# Reshaping a nanobody against a SnoaL-like domain-containing protein

The target is a bacterial SnoaL-like domain-containing protein: MSTEQLMQRFAAALETDISILKELCSENCKLWHSNDNVWMEQRPALEAFMVAQQAGMIPKFDEVRTMATANGFLAQTSLTMPKIGKIHALQLMTVKDGRISSIEEYIGPEMDLAARLAEA

The starting nanobody, numbered sequentially along its chain, is: QVQLVESGGGLVQAGGSLRLSCAASERSDSINAMGWFRQAPGKEREFVAAINLEDGSPDYADSVKGRFTISRDNNKNTISLQMNSLKPEDTAVYYCAATKGDFFFLFFFAEAHWGQGTQVTVSS

Backbone model:
Amino acid sequence: MSTEQLMQRFAAALETDISILKELCSENCKLWHSNDNVWMEQRPALEAFMVAQQAGMIPKFDEVRTMATANGFLAQTSLTMPKIGKIHALQLMTVKDGRISSIEEYIGPEMDLAARLAEA
Amino acid sequence: QVQLVESGGGLVQAGGSLRLSCAASERSDSINAMGWFRQAPGKEREFVAAINLEDGSPDYADSVKGRFTISRDNNKNTISLQMNSLKPEDTAVYYCAATKGDFFFLFFFAEAHWGQGTQVTVSS
């Protein structure tokens, strides 16, 4: 699958049916999050997302944009989560043999940094 | 930690009914959604039904719509799957799944909690 096809199907998966990622990702795809600096297996996280999406718990994305890179593609995503607020995230996908082999997710909650620093 | 215990599986003839139950070890306030998946021999695990524990809204795979009904109890600690008009192709191990926390499990902090599974066998 070409990187352009992967990008298009990845954006569709986020909006409609995350189970599409089973076809786009390798079986041993790895997932990393900036908040805790931990790598994990992507498939269990995908399965958790499927439960939440099918239960109507995933808010609509405010923004989803994709961009090709030298080793795959990235997605810029934004959404508003209950009780947490607005989140801006970036997912960096590495592509190997026409499939996503890893996803690195950088998570940026909106916050007033000046106010946070004044409290410290 | 969430622990999930399924019950209610068994052997039934085609056209029959079974009711599966799944009990969660934690209070439902920390669990946002629960659902059922199934896996037949040699196939990948597939979605069957899910329920939003805040408002009780259900959703179903197309293959089971009109035949299966997911429901929750008063405490949101237990969900049930009523399976009617069973077909041989419904034969599988059925797994309960639960999600918890304020993050939804997209690429953020997600891990599903799974039960051990219960066998459903539908004979023709």

However plausible they look, all structures and binding effects here are computed, not measured.

## CDR3 and the target's hydrophobic residues

The first variant makes two swaps in the binder's CDR3, L106→Y and A112→V. L106 rests against target L14, F49 and F61, and A112 against target A48. The predicted change in binding is a decrease, so the starting design remains the incumbent, the best so far. No reliable pose emerges. Burying a tyrosine hydroxyl among nonpolar residues may be costly, but either swap could be responsible.

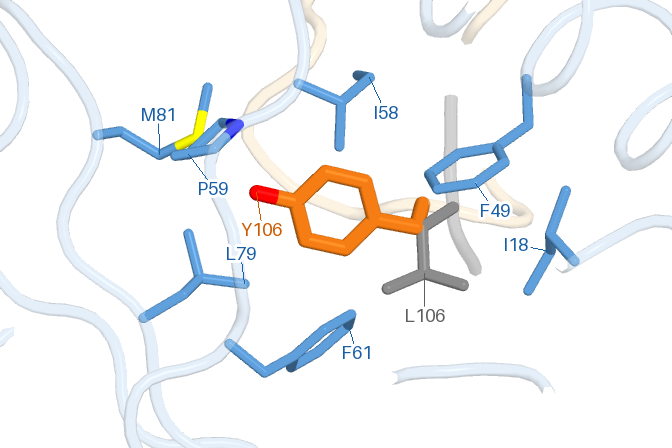
L106→Y near target F49, F61 and L79, with the old side chain gray, the new one orange and target residues blue. The close-ups each come from a single predicted structure, whose polar contacts are dashed; some don't hold up in repeat predictions, and the text doesn't count them.

Next come F108→K and F109→M. Binder F108 lies against target I107 and makes a backbone hydrogen bond to H33, while F109 grazes target H33 and D36. This variant is predicted to associate about as readily as the incumbent, which stays. K108 only brushes target H33 and M109 finds no lasting partner, suggesting that neither ring is essential.

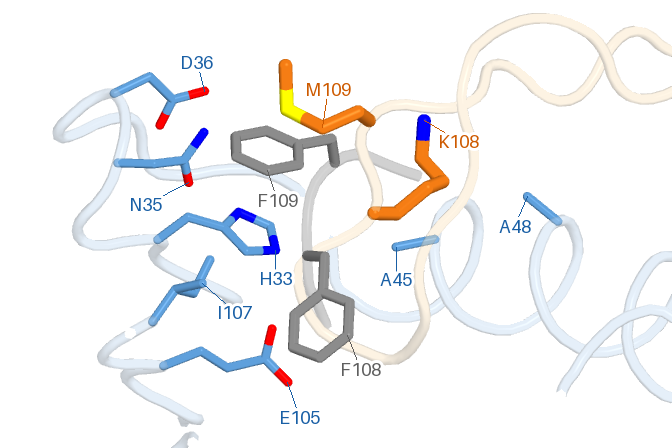
F108→K and F109→M with target H33, D36 and I107.

F105→V replaces a binder ring that skims target F49. Computed affinity shows no real departure from the incumbent, and the swap is not kept. Valine lightly touches target F49 and E105, so one marginal contributor seems to have replaced another.

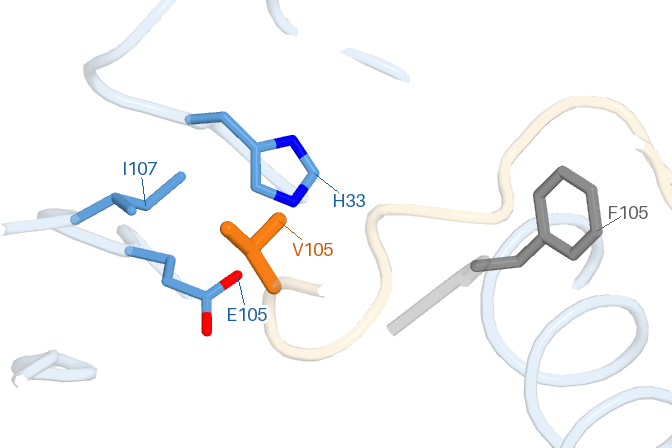
F105→V near target H33, E105 and I107, with the old binder laid onto the new pose.

## CDR3 and its neighbouring loops

One variant combines N32→V in CDR1 with F105→L, A110→D and A112→F. Binder N32 sits against target M57, F105 skims target F49, and A110 and A112 meet target A48, the former only faintly. What these swaps do to predicted binding is weaken it. The binder cannot be placed with confidence. An aspartate beside a nonpolar helix face is one possible cause among several.

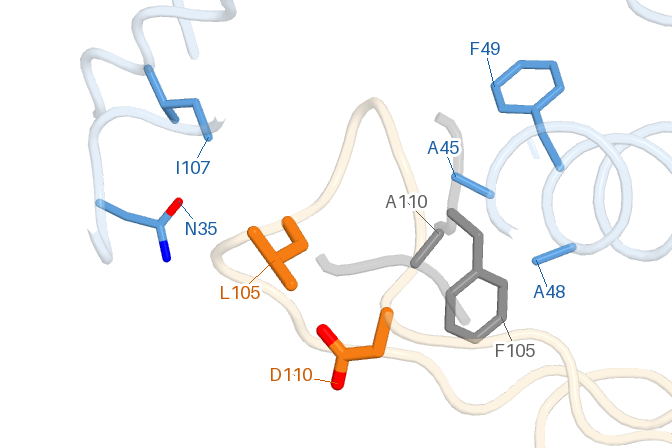
F105→L and A110→D near target A45, A48 and F49, overlaid on the earlier design's pose.

N52→M in CDR2 comes with F109→V. Binder N52 touches target A55 and M57 and hydrogen-bonds to the A55 backbone, while F109 grazes target H33 and D36. With the incumbent as reference, modelled affinity decreases. The pose is uncertain, but methionine cannot reproduce the amide's hydrogen bond, which may account for the loss.

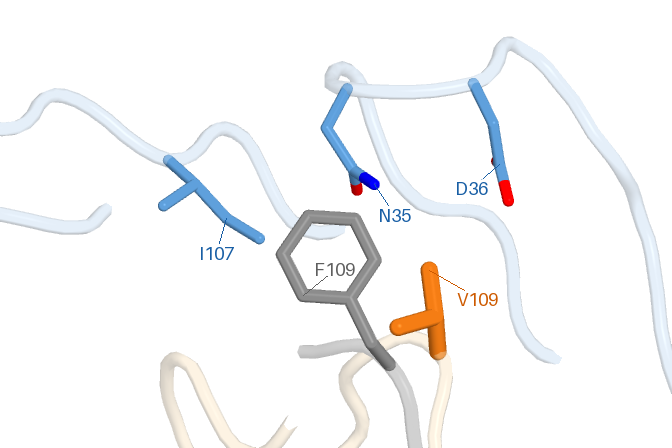
F109→V with target N35, D36 and I107.

A110→Y and A112→L enlarge both binder alanines beside target A48. The computed binding call is a loss. Without a dependable pose, crowding against the helix is only a guess, and the pair does not reveal which position objects.

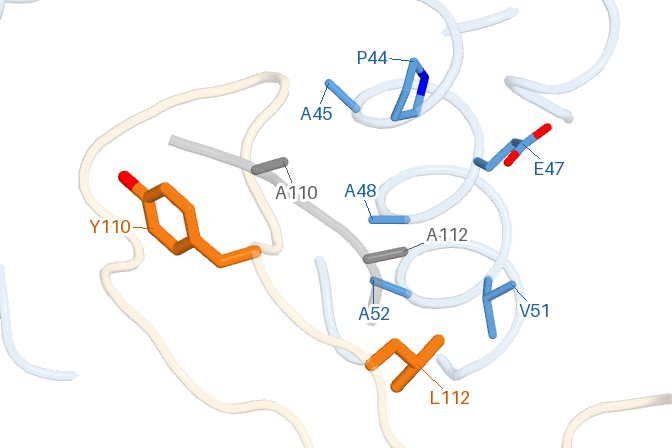
A110→Y and A112→L with target P44, E47, A48 and V51.

G35→R in CDR1 and D102→S in CDR3 alter binder residues with no stable target contact. The expected change in binding is a decrease. No trustworthy pose results, and contacts offer no explanation. A large side chain replacing glycine might disturb the nanobody's own packing.

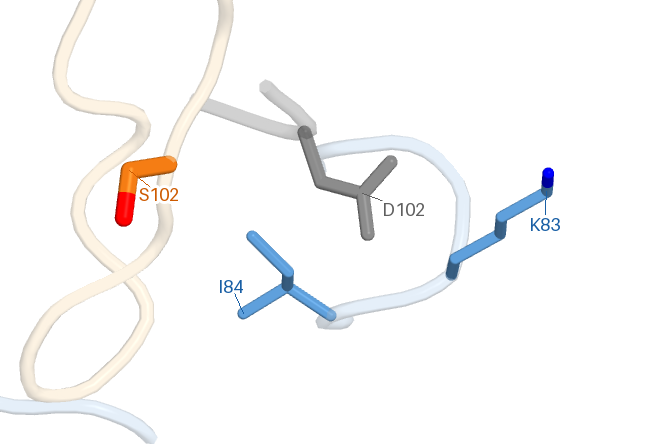
D102→S near target K83 and I84, overlaid on the earlier design's pose.

G35→H changes the same glycine, while A112→S puts a hydroxyl on the binder residue touching target A48. The variant is predicted to associate less readily than the incumbent. Its placement is again unresolved. Position 35 may lack room, or position 112 may prefer a nonpolar side chain.

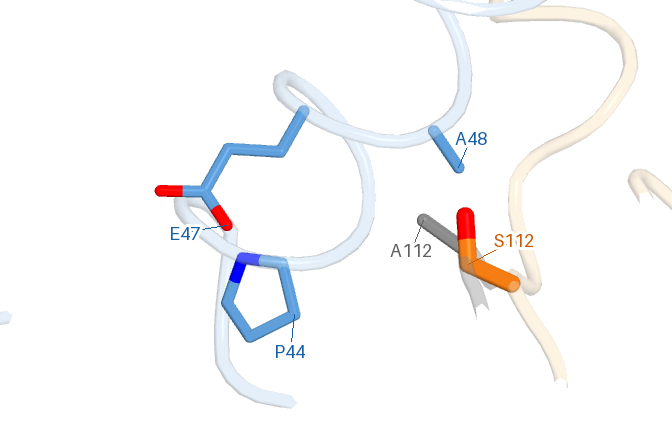
A112→S with target P44, E47 and A48.

F104→R and A112→V change the binder residues lying against target M81 and A48, respectively. Computed affinity shows a decline from the incumbent. There is no reliable pose to inspect, though trading a ring for a charge beside methionine plausibly sacrifices hydrophobic contact.

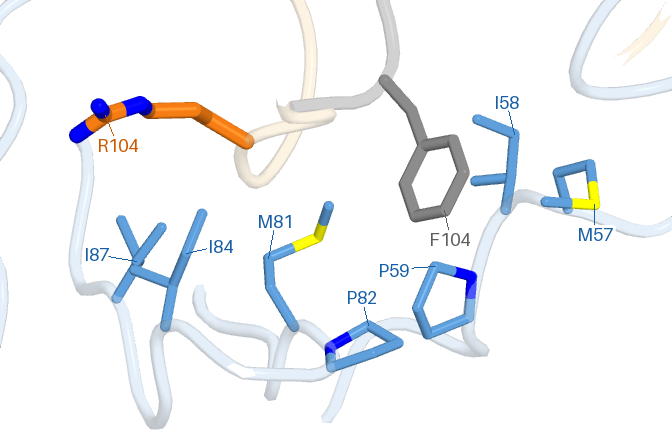
F104→R near target I58, M81 and I84, overlaid on the earlier design's pose.

The next variant carries N52→D, F105→I, L106→V and A110→S. Binder N52 bonds to the target A55 backbone, L106 nestles among target L14, F49 and F61, and F105 and A110 brush target F49 and A48. The predicted effect is to weaken binding. New contacts cannot be assigned. Aspartate's side chain cannot donate a hydrogen bond as asparagine's does, and valine has less reach than leucine, so either could contribute.

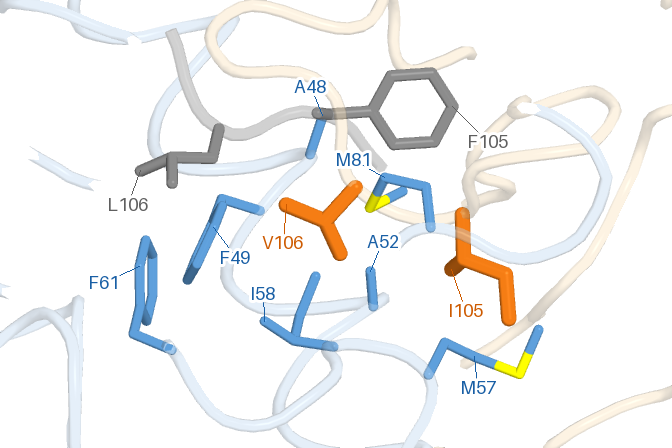
L106→V and F105→I near target F49, I58 and F61, overlaid on the earlier design's pose.

## Around target D36 and the helix face

F103→V and F109→R replace two loosely engaged binder rings, one skimming target M81 and the other target H33 and D36. Predicted affinity increases, and this variant becomes the incumbent. V103 settles against target A52, and R109 forms a salt bridge with target D36. Binder F105 picks up target I87, and target E47 now meets binder A112 instead of W114. A positive charge probably suits the acidic loop better than a ring, although neither swap is tested alone.

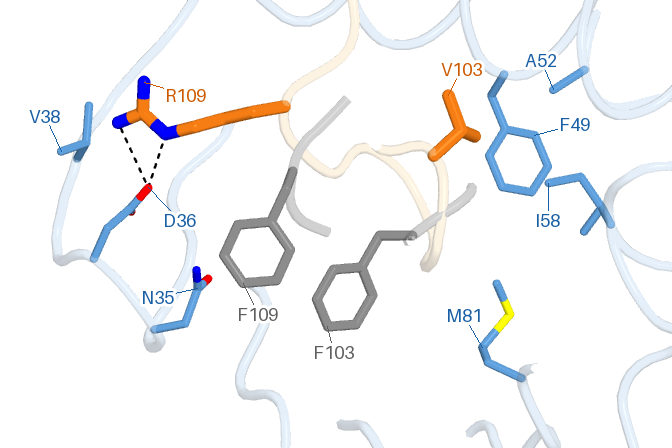
F103→V and F109→R with target D36, V38, A52 and M81.

On that background come S57→Y, T99→L, L106→F and A112→L. Binder S57 grazes target A55, and T99 touches target V51. L106 meets target L14, F49 and Q91, and A112 meets target E47 and A48. The computed binding call is a gain, and all four swaps carry forward.

Y57 now rests on target A55, L99 spans target V51, A52 and M57, and L112 adds target V51. F106 lies among target F61, T77, L79, A89, Q91 and E105. In the framework, F37 meets target E47, E44 forms a salt bridge with target R43, and R45 makes a backbone hydrogen bond to target K22. Binder A50 loses target Q54 and A55, and N52 loses target M57. Larger side chains probably cover the target's nonpolar surface more fully. Since leucine is acceptable at 112 here, suspicion for the earlier paired loss shifts toward A110→Y, though the background differs.

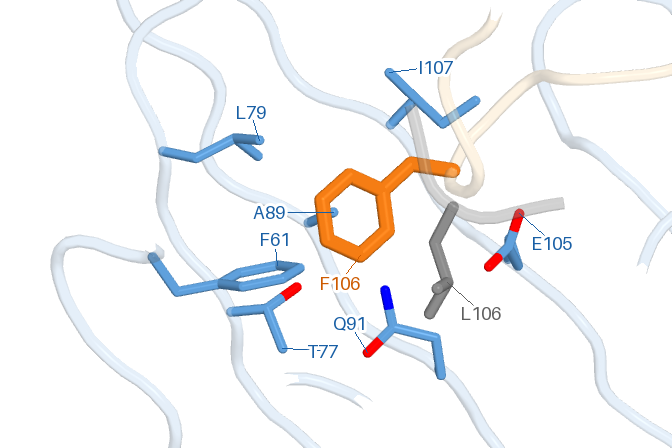
L106→F with target F61, T77, L79, A89, Q91 and E105.

## CDR2 at the helix end, with the other loops

P58→S alone replaces a CDR2 proline that has no persistent target contact. The predicted change in binding is an increase, making this the incumbent. S58 only brushes target Q54, but binder D59 gains a backbone-to-backbone hydrogen bond with Q54, and binder A50 regains contact with it. F106 loses target F61. The benefit looks indirect: removing proline's constraint may let the neighbouring backbone align with the helix end.

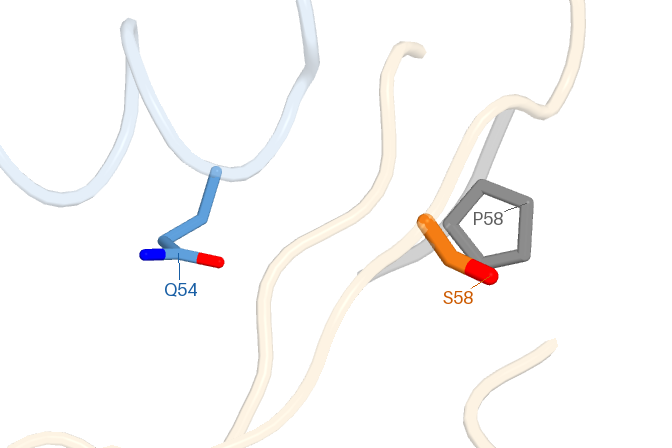
P58→S with target Q54.

N32→R, S58→D, L99→V and F106→L follow together. Binder N32 touches target M57, S58 brushes target Q54, and L99 covers target A52 and M57. In the incumbent's model, F106 now only skims target H33, F49, E105 and I107. The variant is predicted to associate far less readily than the incumbent.

R32 keeps target M57, D58 has no steady partner, V99 reaches only target V51, and L106 meets target L14, F49, Q91 and E105. Binder V103 gains target A52, but the hydrogen bonds from binder R45 and D59 disappear, as does a salt bridge from binder D102 to target K83. Those losses and the shorter residue at 99 may outweigh the added packing.

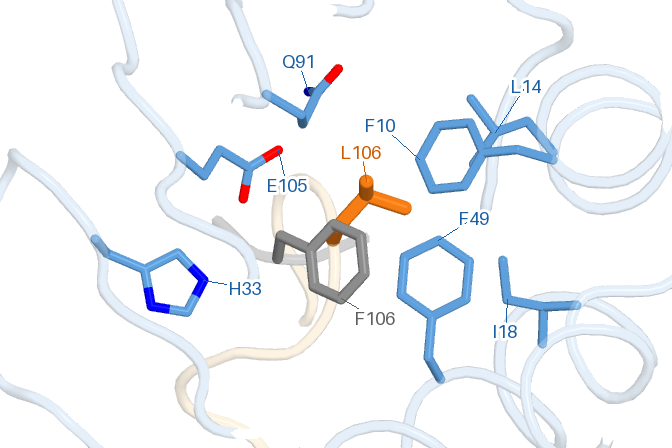
F106→L with target L14, F49, Q91 and E105.

Y57→F removes a hydroxyl from the binder ring lying on target Q54, A55 and G56, while E111→Q neutralizes the CDR3 residue touching target P44. Computed affinity shows no clear departure from the incumbent, which stays. F57 retains target A55 and G56, Q111 touches target M40 and P44, and binder F107 loses target E105. Neither the hydroxyl nor the charge appears crucial.

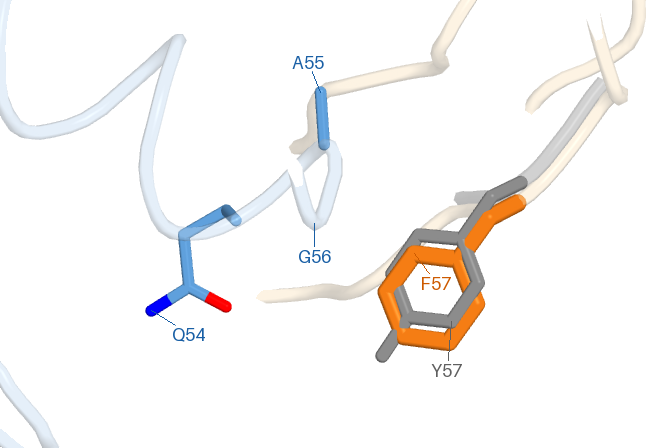
Y57→F with target Q54, A55 and G56.

Another variant combines N52→Q, V103→F, R109→Y and L112→H. Binder N52 bonds to the target A55 backbone, and V103 grazes target A52 and I58. R109 lies along target D36, V38 and M40, and L112 along target E47, A48 and V51. What these swaps do to predicted binding is weaken it greatly. No credible pose shows why. Restoring rings at 103 and 109 may undo the earlier gain, while glutamine may misplace the amide and histidine may be too polar for the helix face.

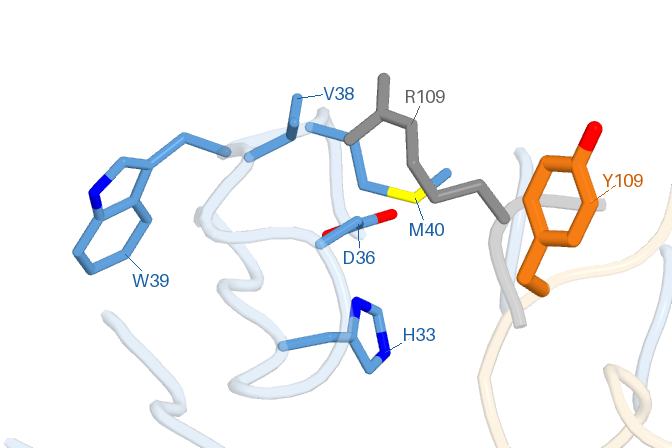
R109→Y near target D36, V38 and M40, overlaid on the earlier design's pose.

## The whole interface

The best design carries S57→Y, P58→S, T99→L, F103→V, L106→F, F109→R and A112→L. It is predicted to bind far better than the start, with moderate confidence in its modelled interface.

Its sequence is: QVQLVESGGGLVQAGGSLRLSCAASERSDSINAMGWFRQAPGKEREFVAAINLEDGYSDYADSVKGRFTISRDNNKNTISLQMNSLKPEDTAVYYCAALKGDVFFFFFRAELHWGQGTQVTVSS

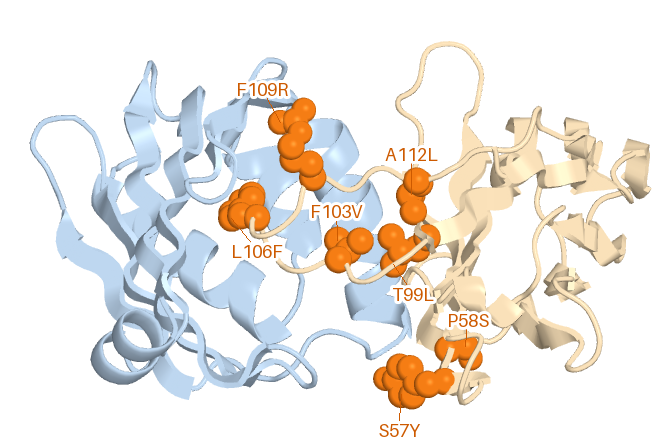
The final complex, with the target pale blue, the binder pale orange and side chains that differ from the start as orange spheres.

The predictions favor nonpolar coverage of the target helix from E47 to A55, supplied by binder leucines at 99 and 112, an aromatic ring at 57, and framework F37, F47 and W114. At the helix end, they favor asparagine at binder 52 and serine over proline at 58, the only gain traced to a single swap.

In CDR3, the preferred combination has valine at 103, arginine at 109 near target D36, and phenylalanines at 104 and 107 against target I84 and L79. Phenylalanine also suits 106, although its contacts vary between models, as does the R109 salt bridge. Complementary charges complete the site, with binder E44, R45 and D102 pairing with target R43, E47 and K83, respectively.

The predictions disfavor variants with bulk at binder 35, replacements for N52 or A110, a charge at 58 or 104, or a polar residue at 112. Each of these warnings comes from combined swaps, so none convicts a single residue.